# Designing a minibinder against carboxymethylenebutenolidase

The target is carboxymethylenebutenolidase from Aquicella lusitana, and the sequence used here may be just one domain of the protein.

Target sequence: MHDIEKRWEEHMRCEFELRDVKATMATMADHPFVNHIPTMTGGYGYEEVYQFYKNHFIPSIPADANVRSISRIVGKDKLVDELVLSFTHDREIDFMLPGIPPTHKHVELAHIVIVYFKEQKVLGEHIY

The binding site combines an exposed strand with neighbouring loops rich in proline and other nonpolar residues. The minibinder, 63 residues long, faces it with four strands and their adjoining loops.

Starting binder sequence: MEEEVLFTQVIRFYDEDDPDNDLILIEMLTSDGKLIIEQYNVDANGKLTLQSVKTFDAKDFRR

Here is the predicted structure of the unmutated complex.
Amino acid sequence: MHDIEKRWEEHMRCEFELRDVKATMATMADHPFVNHIPTMTGGYGYEEVYQFYKNHFIPSIPADANVRSISRIVGKDKLVDELVLSFTHDREIDFMLPGIPPTHKHVELAHIVIVYFKEQKVLGEHIY
Amino acid sequence: MEEEVLFTQVIRFYDEDDPDNDLILIEMLTSDGKLIIEQYNVDANGKLTLQSVKTFDAKDFRR
């Protein structure tokens, strides 16, 4: 397994399994970025990315959320991951479903994540 | 036209108990930086009924 692939998997583990903002940030470069392109939500720079994970992303992840990789392309300093995210919609998820009260319905949706690396750290993500 | 839709995402919500009660969200990002969310009920025959339309400034989530 490529070093950046191991870093990306650790990054996702920090987000979805540990649900730990500081651990997540520790996998990232000094001047990171995150952008969920369909909603243009995220942050640019360490402080904004930290606040995004702390206030929006990690608190919003439903307890039963599951991420499954369908396919992955690994380049030199870039990775593309084709994912399926599934969950029960049991809380408002403001970065992806703003203003939608909990429906308690099942959601499955595909994501394409383009992950950028610097010196074996996650520099940033564009999430489609 | 002044505004254009730059990106559309469609999300289906499945009601495991009632086949007349699925939802579809259509999220549209516009060229002037708005996020428009249309919410539809989907019945068992696939008929869509509009329930609401909400509009957000997409930049509000960066802080």
């Amino acid at each position: 397994m490529h070093d950046i692939e191991k870093r990306w998997e650790e990054h996702m583990r920090c987000e979805f399994e540990l649900r730990d903002v500081k651990a997540t940030m520790a996998t990232m470069a000094d001047h990171p970025f995150v952008n969920h392109i369909p909603t243009m939500t995220g942050g640019y720079g360490y402080e904004e990315v930290y606040q995004f994970y702390k206030n929006h992303f990690i608190p919003s992840i439903p307890a039963d959320a599951n991420v499954r990789s369908i396919s992955r392309i690994v380049g030199k300093d870039k990775l593309v991951d084709e994912l399926v995210l599934s969950f029960t919609h049991d809380r408002e998820i403001d970065f992806m479903l703003p203003g939608i009260p909990p429906t308690h319905k099942h959601v499955e949706l595909a994501h394409i994540v383009i992950v950028y690396f610097k010196e074996q750290k996650v520099l940033g993500e564009h999430i489609y | 036209m002044e505004e254009e839709v730059l990106f559309t995402q469609v999300i289906r919500f499945y009601d495991e108990d009632d086949p007349d009660n699925d939802l579809i969200l259509i999220e549209m990002l516009t060229s002037d930086g708005k996020l428009i969310i249309e919410q539809y009920n989907v019945d068992a025959n696939g008929k869509l009924t509009l329930q609401s339309v909400k509009t957000f400034d997409a930049k509000d989530f960066r802080r």

All structures and binding effects here are computed estimates that only experiments could confirm. Each design is built from, and compared with, the working design, meaning the best one so far. Swaps always refer to binder residues.

## The first strand and its neighbours

What happens with D15I+L25F, in the binder's loop after strand 1 and in strand 2?

Result: The design ranks far worse and has no reliable pose. Binder D15 normally forms a salt bridge with target K105, which isoleucine cannot do, while phenylalanine adds bulk where binder L25 rests on target I100. Either swap could be responsible.

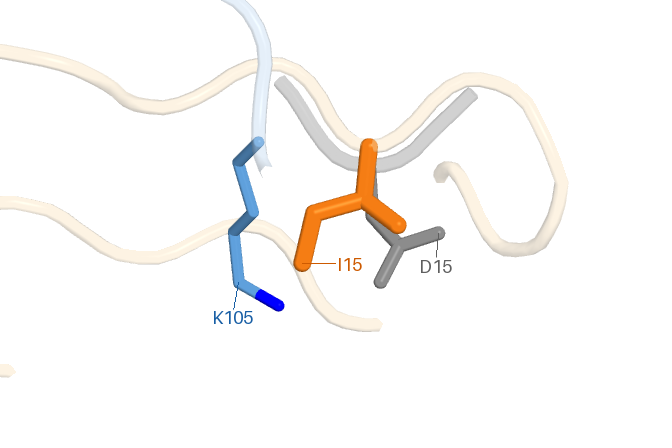
D15I is overlaid on the earlier design's pose near target K105, with the old side chain gray, the new one orange and target residues blue. Only one of the repeated predictions is pictured each time, with dashes for its possible hydrogen bonds; the discussion ignores those that don't recur across predictions.

How does F13V+E16M, in strand 1 and the following loop, affect the design?

Result: Predicted binding is much weaker, and the binder finds no dependable placement. Binder F13 lies against target H89, L97, K105 and V107, a spread that valine is probably too small to cover. Binder E16 only grazes target H106, making F13V the likelier cause, though it is not tested alone.

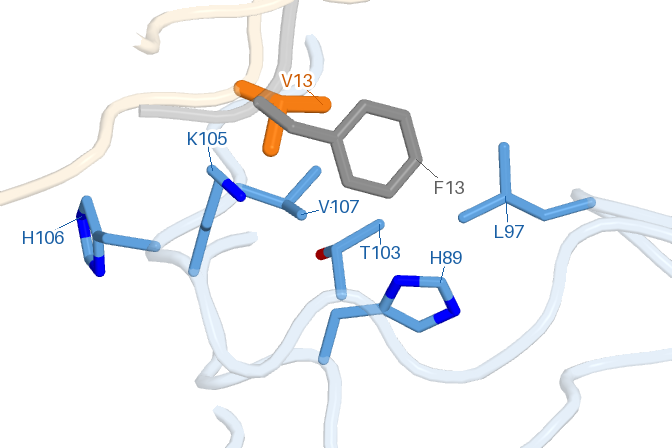
F13V is shown with target H89, L97, K105 and V107.

What does Q9K+E16L do in the same strand and loop?

Result: Predicted affinity increases. Binder K9 keeps glutamine's contact with target P38, adds packing on Y128, and hydrogen bonds to target H111 and the backbones of A110 and Y128. Lysine's length and terminal amino group seem well suited to reaching these partners. Binder L16 also settles against target H106, which glutamate hardly reached. The swaps share the credit, and both enter the working design.

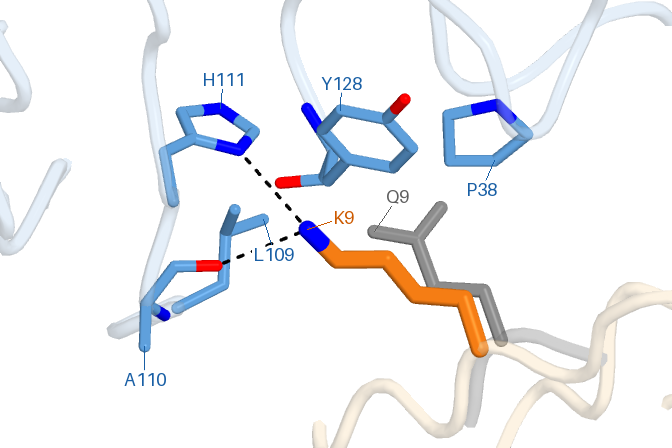
Q9K is shown among target P38, L109, A110, H111 and Y128.

## The middle strands and flanking loops

How does the binder respond to L25S+Q39E, in strands 2 and 3?

Result: It ranks worse. Binder S25 nearly loses leucine's contact with target I100, although binder E39 now leans on that residue. Elsewhere, binder I11 and F61 gain packing, while N21 loses its hydrogen bond to target K105 and L23 leaves target T103. Small, polar serine may cover I100 poorly, and a charged neighbour may be no substitute.

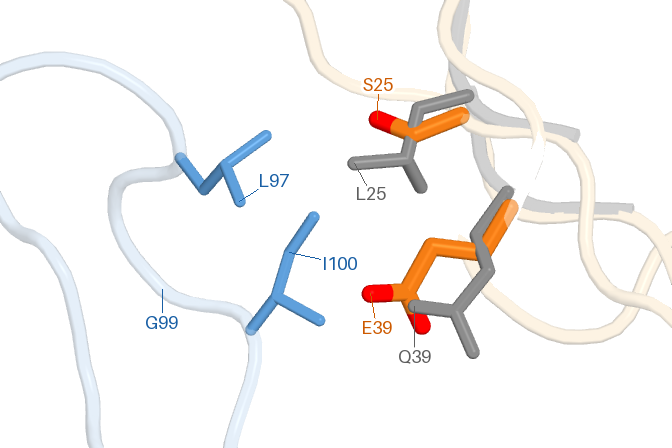
L25S+Q39E is shown beside target L97, G99 and I100.

What follows from the two loop swaps N21S+A58L?

Result: Predicted binding is about the same, so neither is kept. Binder S21 retains asparagine's backbone hydrogen bond to target K105, and L58 rests on target M40 as alanine does. Binder K54 trades a hydrogen bond to target G99 for packing on I100, and binder F61 gains contact with target P98. Both swapped positions appear to have some latitude.

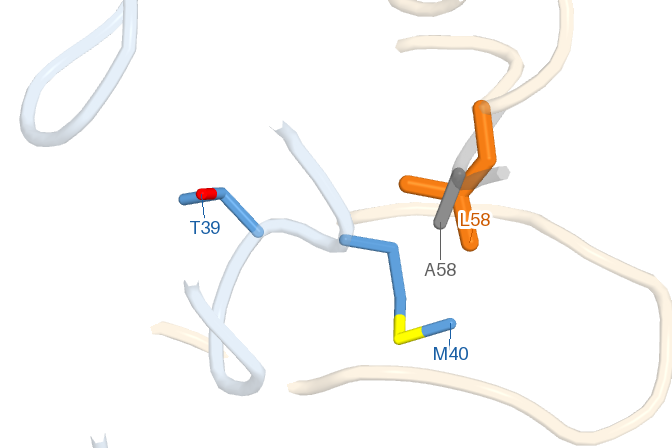
A58L is shown next to target T39 and M40.

Where does L23T+K59E, in strand 2 and the tail, leave the design?

Result: Its rank is essentially unchanged, and the working design stays. Binder T23 replaces leucine's packing on target T103 and K105 with a hydrogen bond to K105, while binder D15 loses its salt bridge. Binder K59 only brushes target M40, and E59 has no lasting contact. The new hydrogen bond may offset the losses.

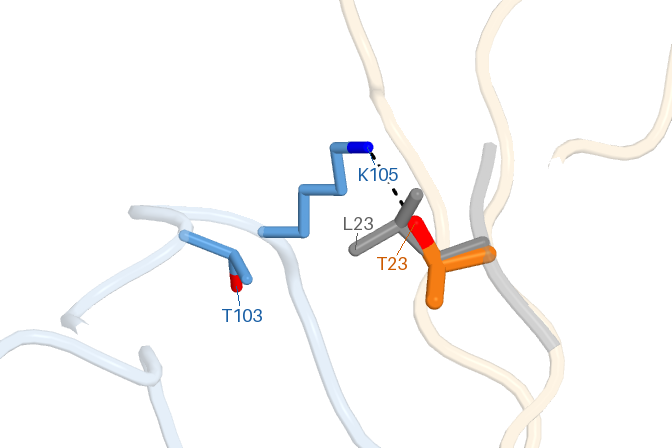
L23T is shown with target T103 and K105.

What is the effect of D15H+E27D, in the loop after strand 1 and in strand 2?

Result: Predicted affinity decreases sharply, with no trustworthy pose. Histidine removes the negative charge facing target K105, and aspartate shortens a side chain that sits loosely near target P38, T39 and M96 to P98. Both designs replacing binder D15 fare badly, but each carries another swap. The previous design also loses the salt bridge at no net cost, so that bond alone may not explain this.

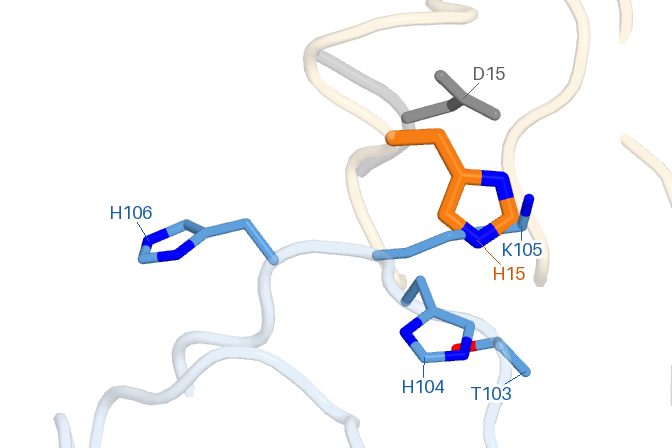
D15H is overlaid on the earlier design's pose beside target T103, H104, K105 and H106.

How does F7D+I37W, in strands 1 and 3, fare?

Result: This design ranks far worse, and its position on the target is uncertain. Aspartate puts a charge where binder F7 lies against target P38 and Y128, rings that generally suit an aromatic partner. Tryptophan may also crowd the spot where binder I37 meets target P98. The two effects cannot be separated.

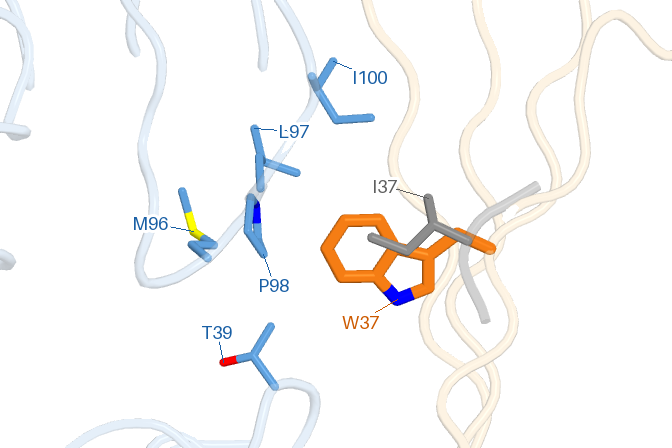
I37W is shown near target T39, M96, L97, P98 and I100.

What comes of E27Q+F61L, in strand 2 and the tail?

Result: The pair is predicted to strengthen binding. Binder Q27 hydrogen bonds to the backbone of target M96, where glutamate makes only glancing contact. An amide can donate a hydrogen to a backbone carbonyl, which a charged carboxylate cannot. Binder L61 rests on target P98, whereas F61 in the working design touches M40. Either may help, and both are carried forward.

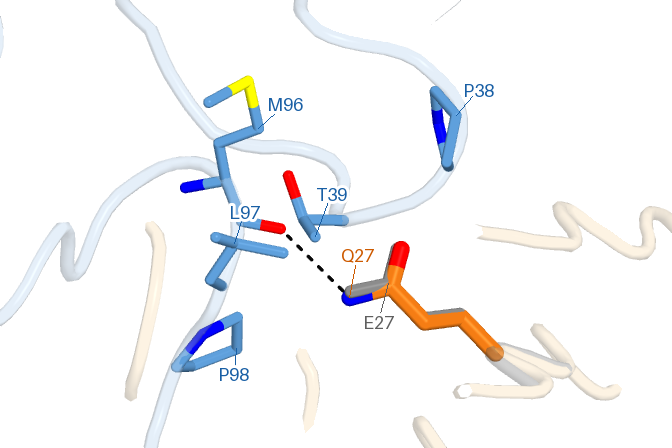
E27Q is shown with target P38, T39, M96, L97 and P98.

## Along the first strand and across to the tail

What changes with I11T+A58N, in strand 1 and the tail?

Result: Predicted binding is weaker. Binder T11 still meets target L109, and N58, like alanine in the working design, only skims target T39 and M40. The contacts do not explain the drop, although both swaps bring polar groups toward greasy surfaces.

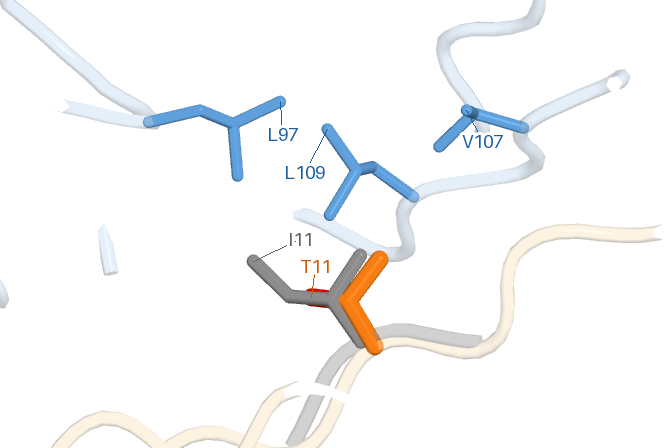
I11T is shown near target L97, V107 and L109.

What about I11W+F13T, both in strand 1?

Result: Predicted affinity decreases greatly. Binder W11 reaches beyond target L109 to F87, M96, L97 and V107, but T13 keeps only K105 and V107, giving up H89, L97 and T103. Binder I37 and K54 gain packing, while D15 and L35 lose some. Together with the F13V design, this suggests that position 13 needs its large ring, though tryptophan may itself distort the fit.

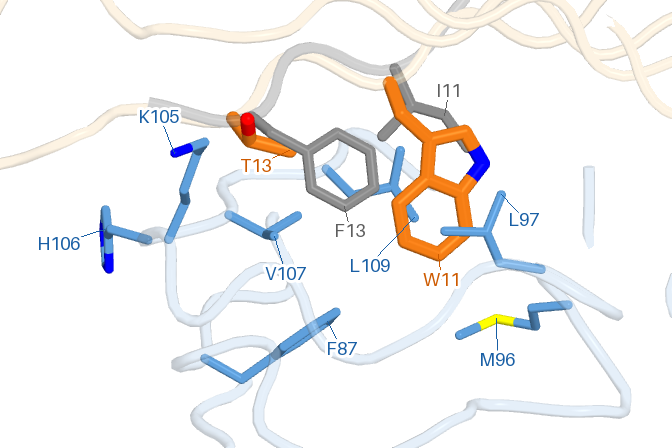
I11W+F13T is shown with target F87, M96, L97, K105, V107 and L109.

How does F7H+Q27N, in strands 1 and 2, compare?

Result: It ranks worse. Binder H7 holds target P38 but loses Y128, and binder K9 slips off target L109. Binder N27 no longer hydrogen bonds to the backbone of target M96, probably because asparagine is shorter than glutamine. Both positions lose contacts, so either swap could account for the decline.

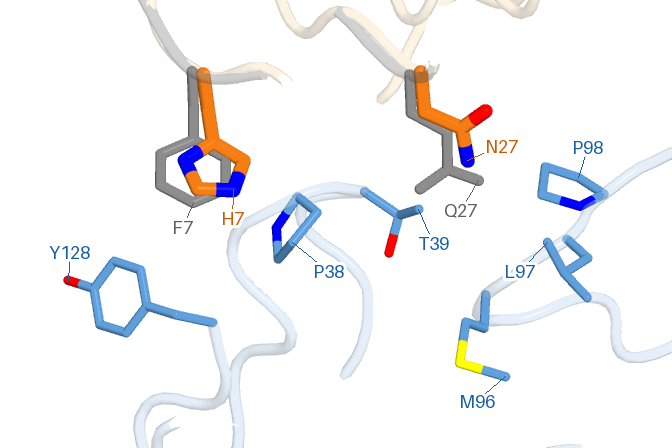
F7H+Q27N is shown with target P38, M96, L97 and Y128.

What does Y14R+A58V, in strand 1 and the tail, do?

Result: Predicted affinity holds about level, and the pair is not adopted. Binder R14 keeps the backbone-to-backbone hydrogen bond with target H106, which does not require a particular side chain, but loses tyrosine's packing there. Binder V58 makes firmer contact with target M40 than alanine does. These changes may cancel, or both may matter little.

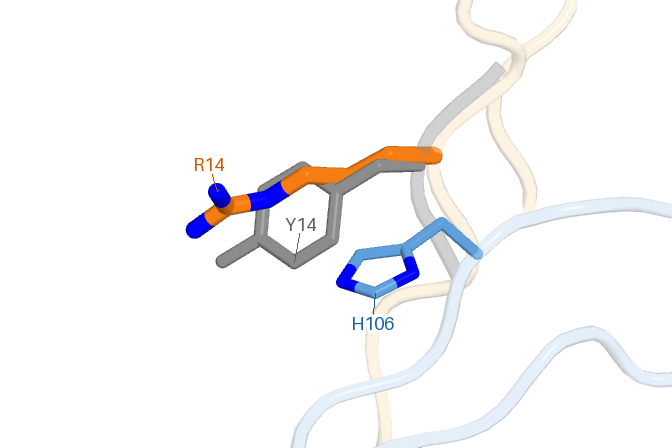
Y14R is shown beside target H106.

How does L35V+A58V, in strand 3 and the tail, turn out?

Result: The design ranks better, and both swaps join the working design. Binder V35 touches target T39 just as leucine does, and V58 again rests on target M40. Valine's branched shape generally suits strands, which may help at position 35, though the contacts show no gain there. Since A58V brings no net benefit alongside Y14R, it cannot simply take the credit.

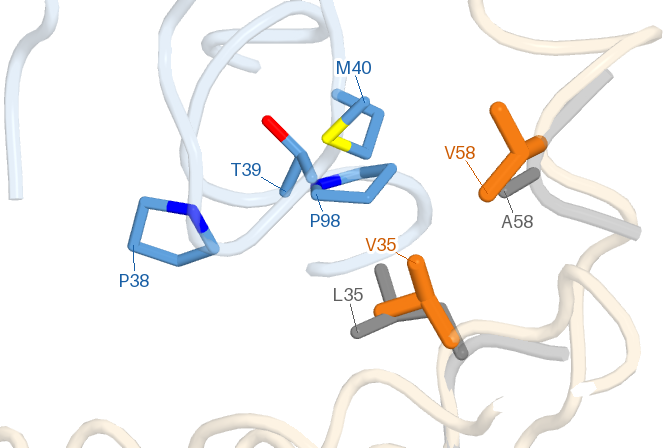
L35V+A58V is shown with target P38, T39, M40 and P98.

## The tail and the strand edge

What happens when the tail carries L61R+R62E?

Result: These swaps are predicted to weaken binding. Binder R61 gives up leucine's contact with target P98 and instead lies against T39, hydrogen bonding to its backbone. Binder E62 loses arginine's packing on target Y44 and finds no stable partner. The new polar bond apparently does not repay the lost packing.

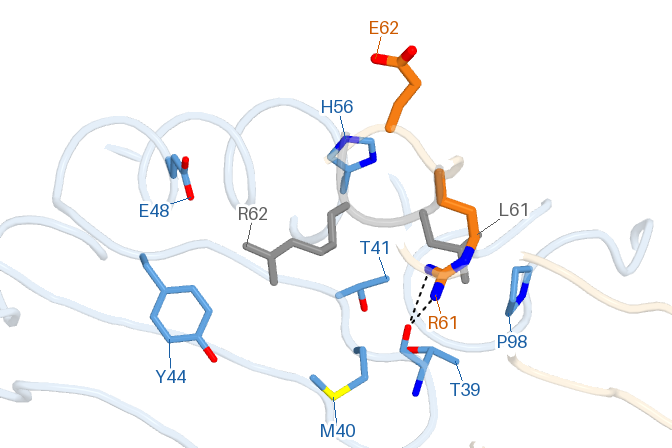
L61R+R62E is shown with target T39, M40, Y44, E48, H56 and P98.

What is the outcome of R12L+L16A, in strand 1 and the following loop?

Result: Predicted binding is weaker. Binder position 12 stays at the fringe of target H106, V107 and E108 with either side chain. Binder A16 loses leucine's contact with target H106, and binder Y14 stops packing there too. Lost cover over H106 is a plausible cause, though R12L may contribute.

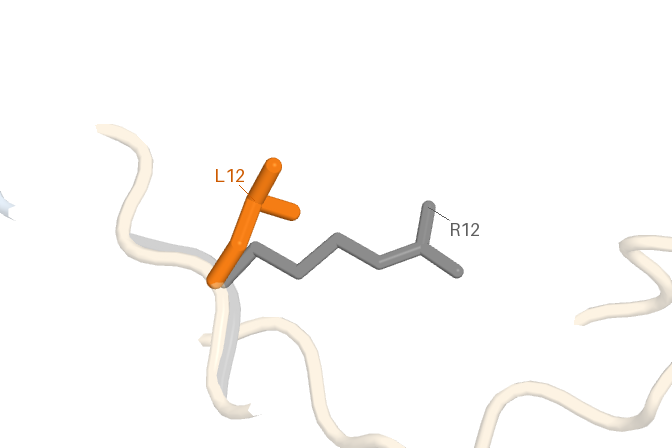
R12L is shown with no target residue close enough to be drawn.

## The whole interface

The best design overall carries Q9K+E16L+E27Q+L35V+A58V+F61L. It ranks far better than the start, and its interface is predicted with confidence.

Final binder sequence: MEEEVLFTKVIRFYDLDDPDNDLILIQMLTSDGKVIIEQYNVDANGKLTLQSVKTFDVKDLRR

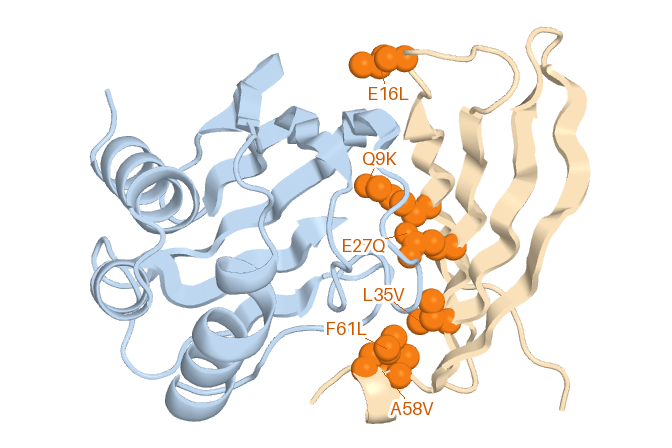
The final complex shows the target in pale blue, the binder in pale orange and side chains that differ from the start as orange spheres.

What does this target want from a binder? Although every swap is tested in a pair, the predictions favor a first strand that pairs with the backbone of target H106 and presents well-fitted side chains. Binder F7 supplies a ring for target P38 and Y128, I11 a moderate nonpolar group for L109, and F13 a broad ring for H89, L97 and V107. Binder K9 adds a long hydrogen bond donor for target A110, H111 and Y128.

Around that strand, the predictions favor binder D15 beside target K105, L16 on H106, L25 on I100 and Q27 reaching the backbone of M96. Aliphatic binder residues cover the target loops, with V35 on T39, V58 on M40, and I37 and L61 on P98, while binder R62 rests on target Y44.

The lower-ranked designs argue against shrinking binder positions 13, 16 or 27, putting polar groups at 7, 11, 25 or 61, replacing D15, or adding bulky rings at 11, 25 or 37. Binder positions 14, 21, 23 and 59 appear more forgiving.